# Mutations in a nanobody directed at a Roseburia protein

The target was a ubiquitin-like domain-containing protein from Roseburia.

Target sequence: MEEKVVVEFINDMKQTHVDLEIPLEITANDLVLALNEAYGLGMDTDNIFSCYLVAENPIAFLRGNKTLKEFGIRNGSYIIYRRA

Starting nanobody, numbered sequentially along the chain: QVQLQESGGGLVQAGGSLTLSCAVSGLTFSSSAMGWFRQAPGKEREFVAAILINVGITYYTDSVKGRFTISRDNAKNTVFLQMNSLKPEDTAVYYCAAGRFNSFALDSPNDDKTYWGQGTQVTVSS

Here is the predicted structure of the unmutated complex.
Amino acid sequence: MEEKVVVEFINDMKQTHVDLEIPLEITANDLVLALNEAYGLGMDTDNIFSCYLVAENPIAFLRGNKTLKEFGIRNGSYIIYRRA
Amino acid sequence: QVQLQESGGGLVQAGGSLTLSCAVSGLTFSSSAMGWFRQAPGKEREFVAAILINVGITYYTDSVKGRFTISRDNAKNTVFLQMNSLKPEDTAVYYCAAGRFNSFALDSPNDDKTYWGQGTQVTVSS
Repeated sequence: MEEKVVVEFINDMKQTHVDLEIPLEITANDLVLALNEAYGLGMDTDNIFSCYLVAENPIAFLRGNKTLKEFGIRNGSYIIYRRA
Repeated sequence: QVQLQESGGGLVQAGGSLTLSCAVSGLTFSSSAMGWFRQAPGKEREFVAAILINVGITYYTDSVKGRFTISRDNAKNTVFLQMNSLKPEDTAVYYCAAGRFNSFALDSPNDDKTYWGQGTQVTVSS
């Protein structure tokens, strides 16, 4: 089922942001890999289980094999890249 | 060699709809960012919409949000742009583009890593 939500992706390292429409059926790892490649974030994805994005609304660490739906990501969520 | 083939352009009245298609060959489709740019006469090419093929994440320039929808058919290696509620200011040549990471980071495609189609004319009459 193709269910998408509008989120704000914030690159806190560069102080930039963009609105993205994201399918809820992808996993947190899928999201991390995709955004790292698309925005050149510089994460070491050979060590994928140490890579994450921060979510707000709800507050969560987006990593691993659960889907964004399972994390509760919804319209108006924030997804934030911040150096750990 | 990478090739992009656009289709679906034409003449339409304001308020109307068109669907553009872009078929891609010679590129690993599932690992690509693909999108649409447009260029009106005498203006610089501007970003319209993009999709991260493997995950289906999409994003749009502000002037088309809510009116345009980008989508993909991975089985056919094809990306679509559904254009609704067309306005005369949407008149332009629309170019399909494909590339790997950073290709569509809003404003400046990496020229040596971005592949372009020949373009298809969209004309919106009032």

All structures and binding outcomes here came from prediction, not measurement.

## Design 1: A105G

Binding to the target after A105G was predicted to be unchanged. Neither alanine nor glycine at this CDR3 position made a lasting contact with the target, so the methyl group apparently contributed little. The starting design was retained.

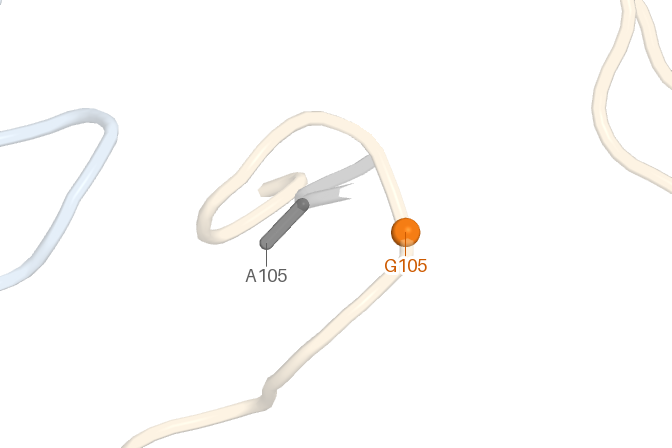
A105G, with the old side chain gray and the new one orange; target residues, blue in these close-ups, were too distant to be drawn here. Each close-up shows one of several predicted models, with close polar atoms joined by dashes; the text goes by what most predictions agree on, which may be fewer bonds.

## Design 2: G56V

The binder bearing G56V was predicted to hold the target far less well than the starting design, and was discarded. This CDR2 residue formed a backbone hydrogen bond to target K4 both before and after, so the contacts did not explain the loss. Glycine permits backbone angles that are costly for a β-branched valine, and the loop may have needed that freedom.

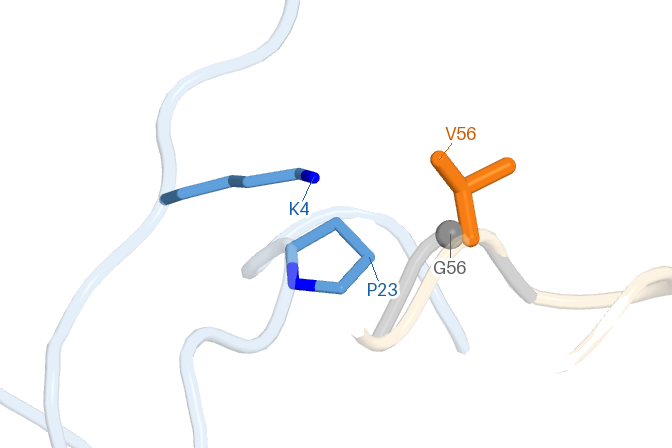
G56V beside target K4 and P23.

## Design 3: F101H

According to the prediction, the F101H variant bound much like the starting design. In CDR3, phenylalanine had only grazed target A38, and histidine only grazed target E37. Neither ring seemed to contribute much, and the mutation was not kept.

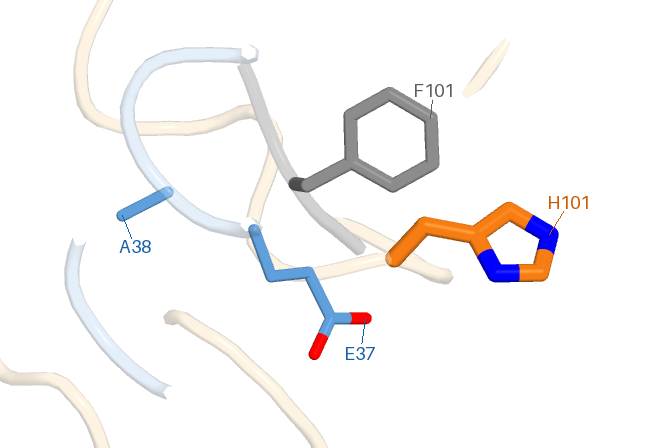
F101H with target E37 and A38.

## Design 4: I57L

Predicted binding after I57L fell far below that of the starting design. The CDR2 isoleucine had rested against the hydrophobic target residues L20 and I22. The leucine variant could not be placed reliably on the target, which left its contacts and the cause of the loss uncertain. Isoleucine stayed.

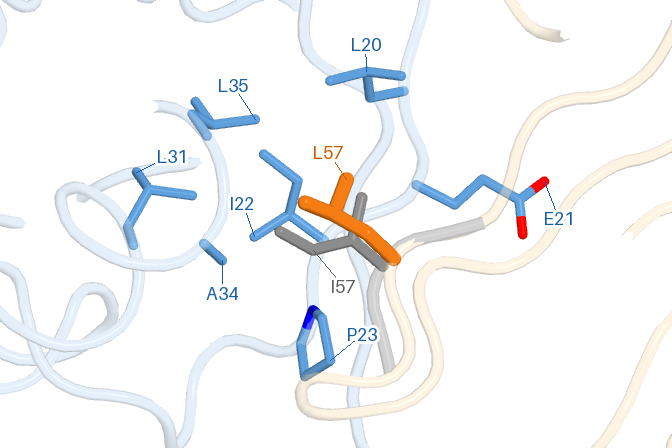
I57L among target residues including L20, I22, L31 and L35.

## Design 5: N102T

The binder bearing N102T was expected to stick about as well as the starting design. In CDR3, asparagine had lain against target Y39 and formed a backbone-to-backbone hydrogen bond with target A38. Threonine gave up the packing but still hydrogen-bonded to the A38 backbone, apparently an even exchange. It was not adopted.

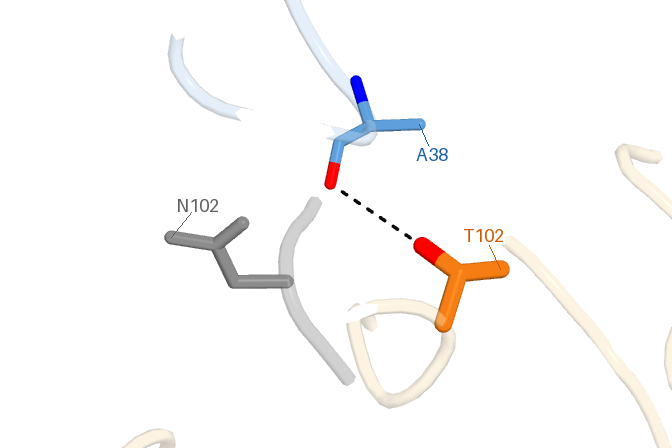
N102T near target A38, with the old binder superimposed on the new pose.

## Design 6: T58A

According to the prediction, the T58A variant bound better than the starting design, and it became the best design so far. This CDR2 residue held target E21 through a hydrogen bond between backbones, which survived the loss of the threonine hydroxyl and methyl groups.

The differences lay elsewhere. In the binder's framework, Y60 gained a hydrogen bond to target E21 and R72 a salt bridge with target E2, while binder N102 lost its backbone bond to target A38. The smaller side chain may have let the framework settle against these acidic residues.

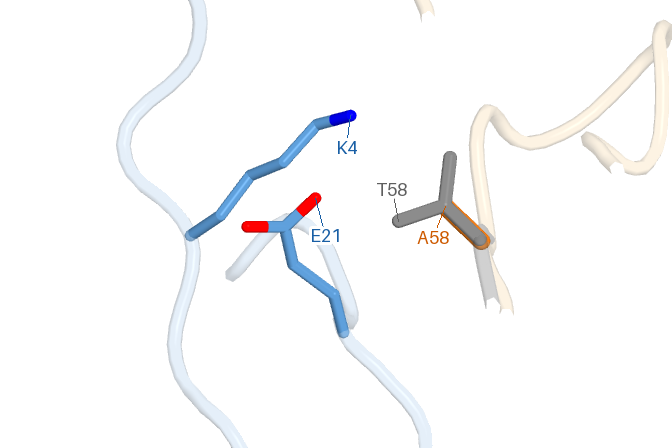
T58A with target K4 and E21.

## Design 7: A33I

Computed binding after A33I was greatly reduced relative to the best design so far, and alanine was retained. This CDR1 position had no persistent target contact in either form. Binder R100 even gained a salt bridge with target E37, so the contacts left the result unexplained. The bulkier isoleucine may have disturbed the neighbouring binding loops.

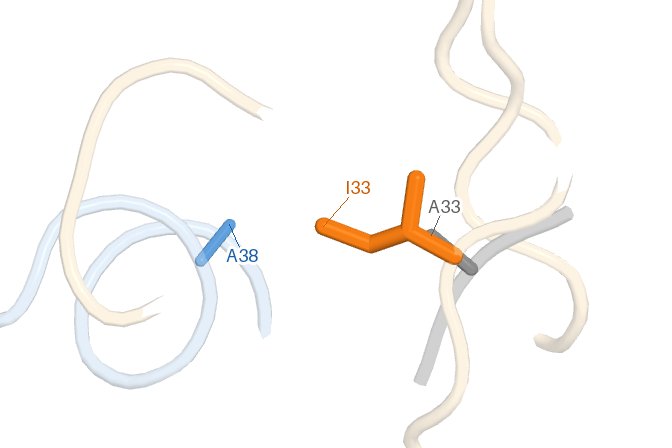
Binder mutation A33I with target A38.

## Design 8: I57L

The binder bearing I57L, this time alongside T58A, was predicted to bind far worse than the best design so far. Isoleucine had packed against target L20, I22 and I26. Leucine kept L20 and I22 but exchanged I26 for target L35, and binder G56 lost its backbone hydrogen bond to target K4.

Because the two isomers are similarly hydrophobic and differ in where they branch, this patch appeared to select for shape. The mutation was again dropped.

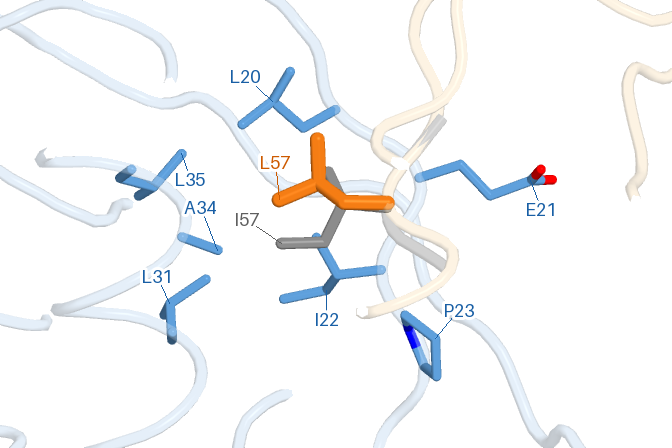
I57L with target residues including L20, I22 and L35.

## Design 9: Y59H

According to the prediction, the Y59H variant bound about as well as the best design so far, which stayed unchanged. The CDR2 tyrosine had covered V18 and L20 on a target strand, whereas the smaller histidine reached only V18. The bond from binder G56 to target K4 disappeared here too, suggesting that its loss alone did not account for the cost of I57L.

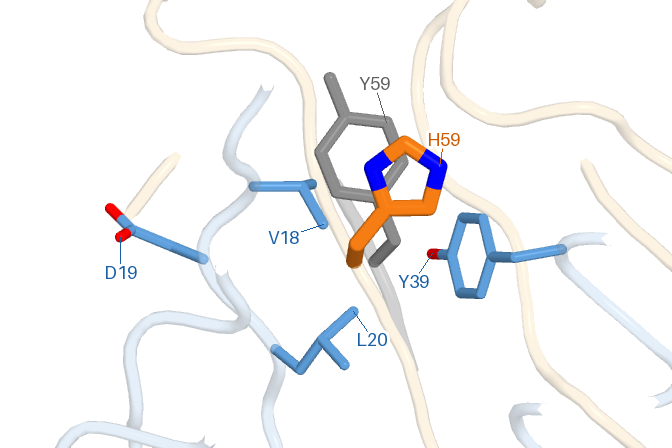
Y59H with target V18, D19, L20 and Y39.

## Design 10: F101A, A105M and K113Y

Binding after the CDR3 mutations F101A, A105M and K113Y was predicted to improve, and all three joined T58A in the best design so far. Where F101 had merely brushed target A38, alanine packed against target E37. Methionine at 105 reached target Y39, whereas alanine had made no stable contact. Position 113 remained out of steady contact.

The binder's unchanged F104 also gained packing against target L20 and A38. The loop plausibly presented more nonpolar surface to the target, but the gain could not be assigned to any single mutation.

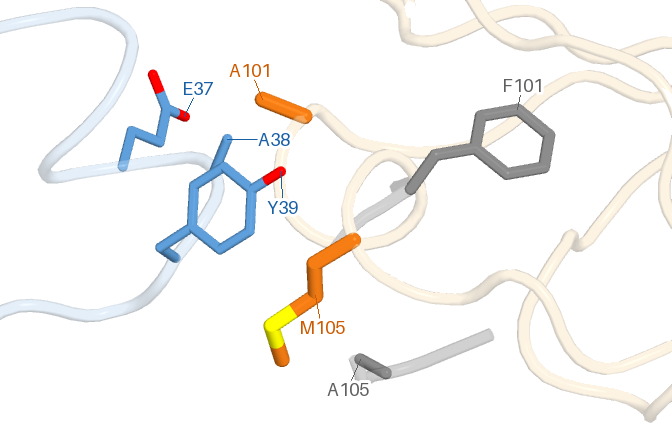
F101A and A105M with target E37, A38 and Y39, the old binder overlaid on the new pose.

## Design 11: Y59R

The binder bearing Y59R was predicted to stick better than the best design so far, and the mutation was carried forward. Tyrosine had contacted target V18 and L20, while arginine lay against L20 alone, so the packing offered no clear reason for the gain. Arginine combines an aliphatic stem with a positive tip, which may have suited a target strand carrying D19 and E21, although it formed no salt bridge in the model.

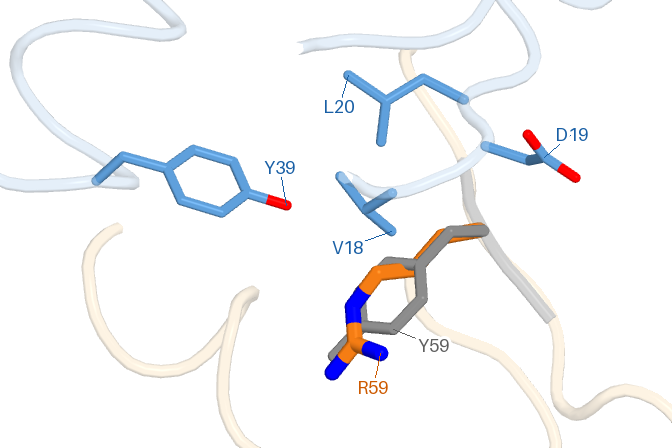
Y59R with target V18, D19, L20 and Y39.

## Design 12: M105G

According to the prediction, the M105G variant bound much like the best design so far. Methionine's packing against target Y39 gave way to glancing contacts with target A38 and Y39. The long side chain therefore seemed dispensable in this background, although it remained in the design.

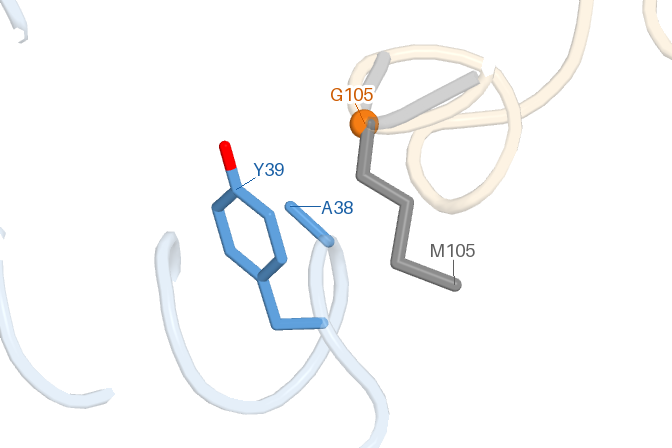
M105G near target A38 and Y39.

## Design 13: V55T

Modelled binding after V55T was essentially unchanged from the best design so far. The CDR2 valine had touched target I26 and A34, and threonine, similar in shape but polar, kept only I26. The position evidently tolerated a hydroxyl group without profiting from it, and valine stayed.

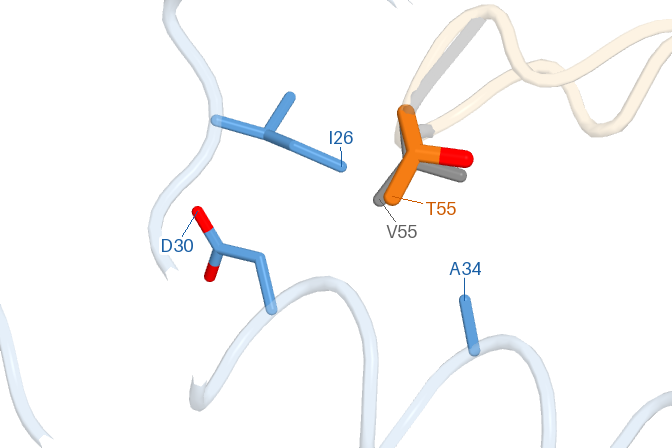
V55T with target I26, D30 and A34.

## Design 14: I57L, A58L and N102Y

The binder bearing I57L, A58L and N102Y was expected to bind far worse than the best design so far, and none of the three was kept. L57 retained target I22 but left L20 and I26 for the target's helical L31 and L35. L58 preserved the backbone bond to target E21 and added packing against target K4 and E21. Y102, like asparagine, only skimmed target E37 and A38.

Elsewhere, binder L52 shifted from target A38 to A34, binder V55 lost target I26, and binder Y60 lost its hydrogen bond to target E21. Binder R72 came close to the likewise positive target K4. I57L was a likely contributor, given its earlier outcomes, but the effects of the mutations could not be separated.

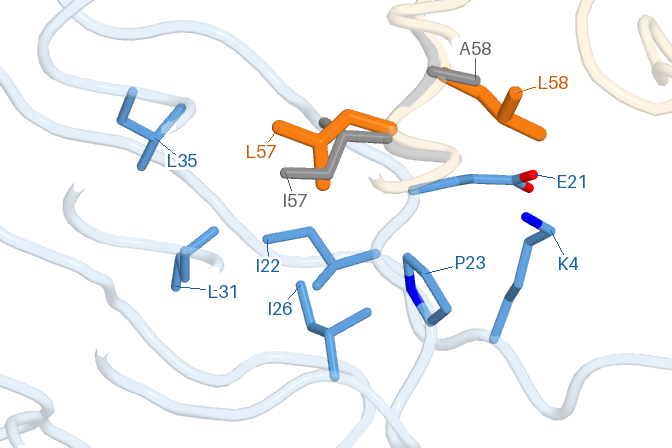
I57L and A58L with target residues including K4, E21, I22, L31 and L35.

## Design 15: V55Y

According to the prediction, the V55Y variant bound about as well as the best design so far. Tyrosine kept valine's contact with target A34 and traded target I26 for D30 on the target helix. Tolerance of so large a ring suggested an open edge of the interface. The mutation was not adopted.

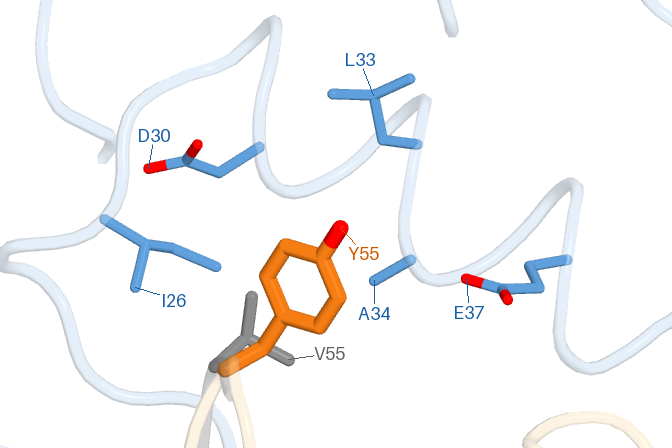
V55Y with target I26, D30, L33, A34 and E37.

## Design 16: A101K

Binding after A101K was computed to stay level with the best design so far. Lysine kept alanine's packing against target E37 and added a salt bridge to it. Surface ion pairs often do little more than repay the cost of displacing water and ordering a flexible side chain, as may have happened here. Alanine was retained.

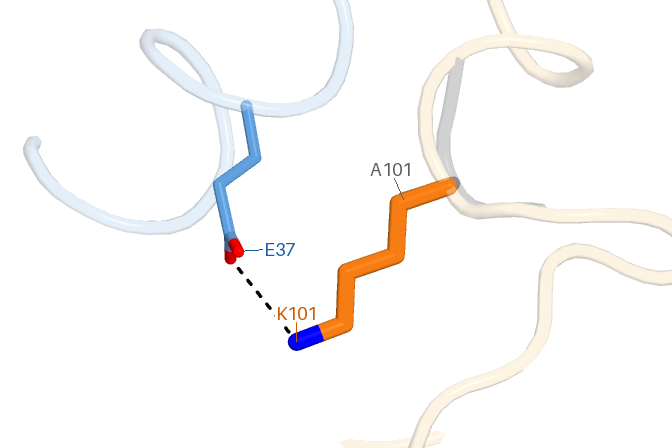
A101K beside target E37.

## Design 17: N102D

The binder bearing N102D was predicted to hold the target about as well as the best design so far. Aspartate, like asparagine, made only marginal contact with target E37 and A38, perhaps too little for its negative charge to matter. Asparagine stayed.

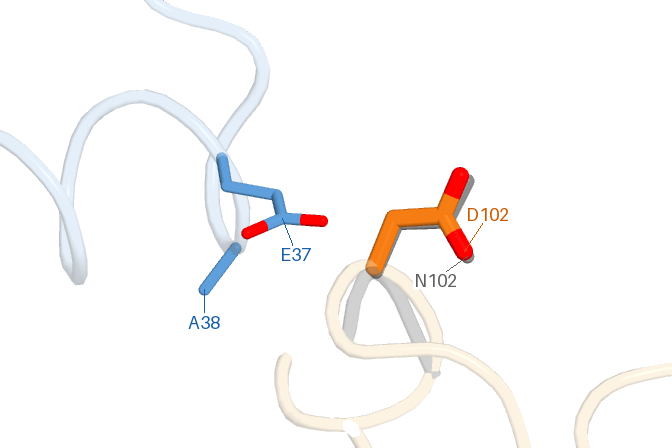
N102D with target E37 and A38.

## Design 18: A101I

According to the prediction, the A101I variant bound much the same as the best design so far. Isoleucine extended alanine's packing from target E37 to A38 as well. As with lysine, extra contact at this position brought no evident benefit, and the mutation was not kept.

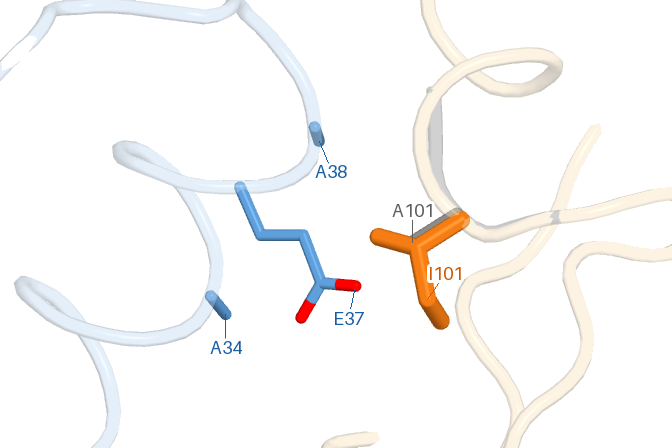
A101I with target A34, E37 and A38.

## The final design: T58A, Y59R, F101A, A105M and K113Y

Design 11 was the best overall. It was predicted to bind far better than the starting nanobody, and its interface was modelled with confidence.

Final sequence: QVQLQESGGGLVQAGGSLTLSCAVSGLTFSSSAMGWFRQAPGKEREFVAAILINVGIARYTDSVKGRFTISRDNAKNTVFLQMNSLKPEDTAVYYCAAGRANSFMLDSPNDDYTYWGQGTQVTVSS

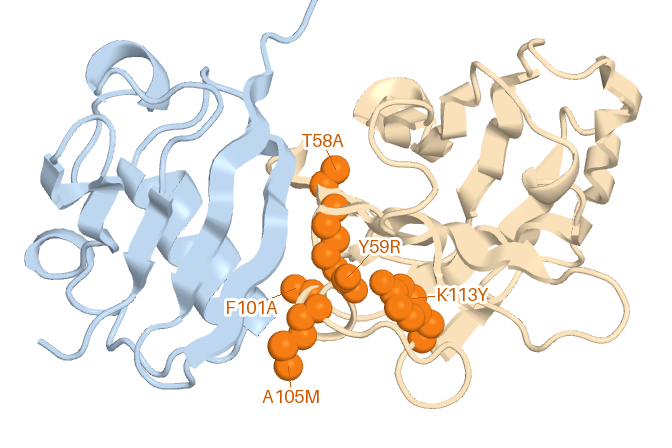
The whole final complex, with the target pale blue, the binder pale orange and the side chains that differ from the start as orange spheres.

## What the predictions favoured against this target

The predictions favoured a binder that laid nonpolar side chains across the target's strand and helix surface. Binder I57 sat on target L20, I22 and I26, and binder F104 on target L20, A38 and Y39, supported by binder L52, V55 and M105. Polar contacts engaged the acidic residues alongside: the A58 backbone and Y60 of the binder hydrogen-bonded to target E21, and binder K65 and R72 paired with target D19 and E2, respectively. Binder L52, Y60, K65, R72 and F104 were never varied, so their roles rested on the modelled contacts alone.

The clearest preferences lay in CDR2: glycine over valine at 56, isoleucine over leucine at 57, a small alanine at 58, and a long, positive arginine at 59. Binder positions 55, 101, 102 and 105 accepted varied side chains, and CDR3 improved only when F101A, A105M and K113Y came together. The changes to avoid were added bulk at binder positions 33 and 56 and altered branching at 57. Preserving the fit of CDR2 appeared to matter more for predicted binding than adding contacts around target E37.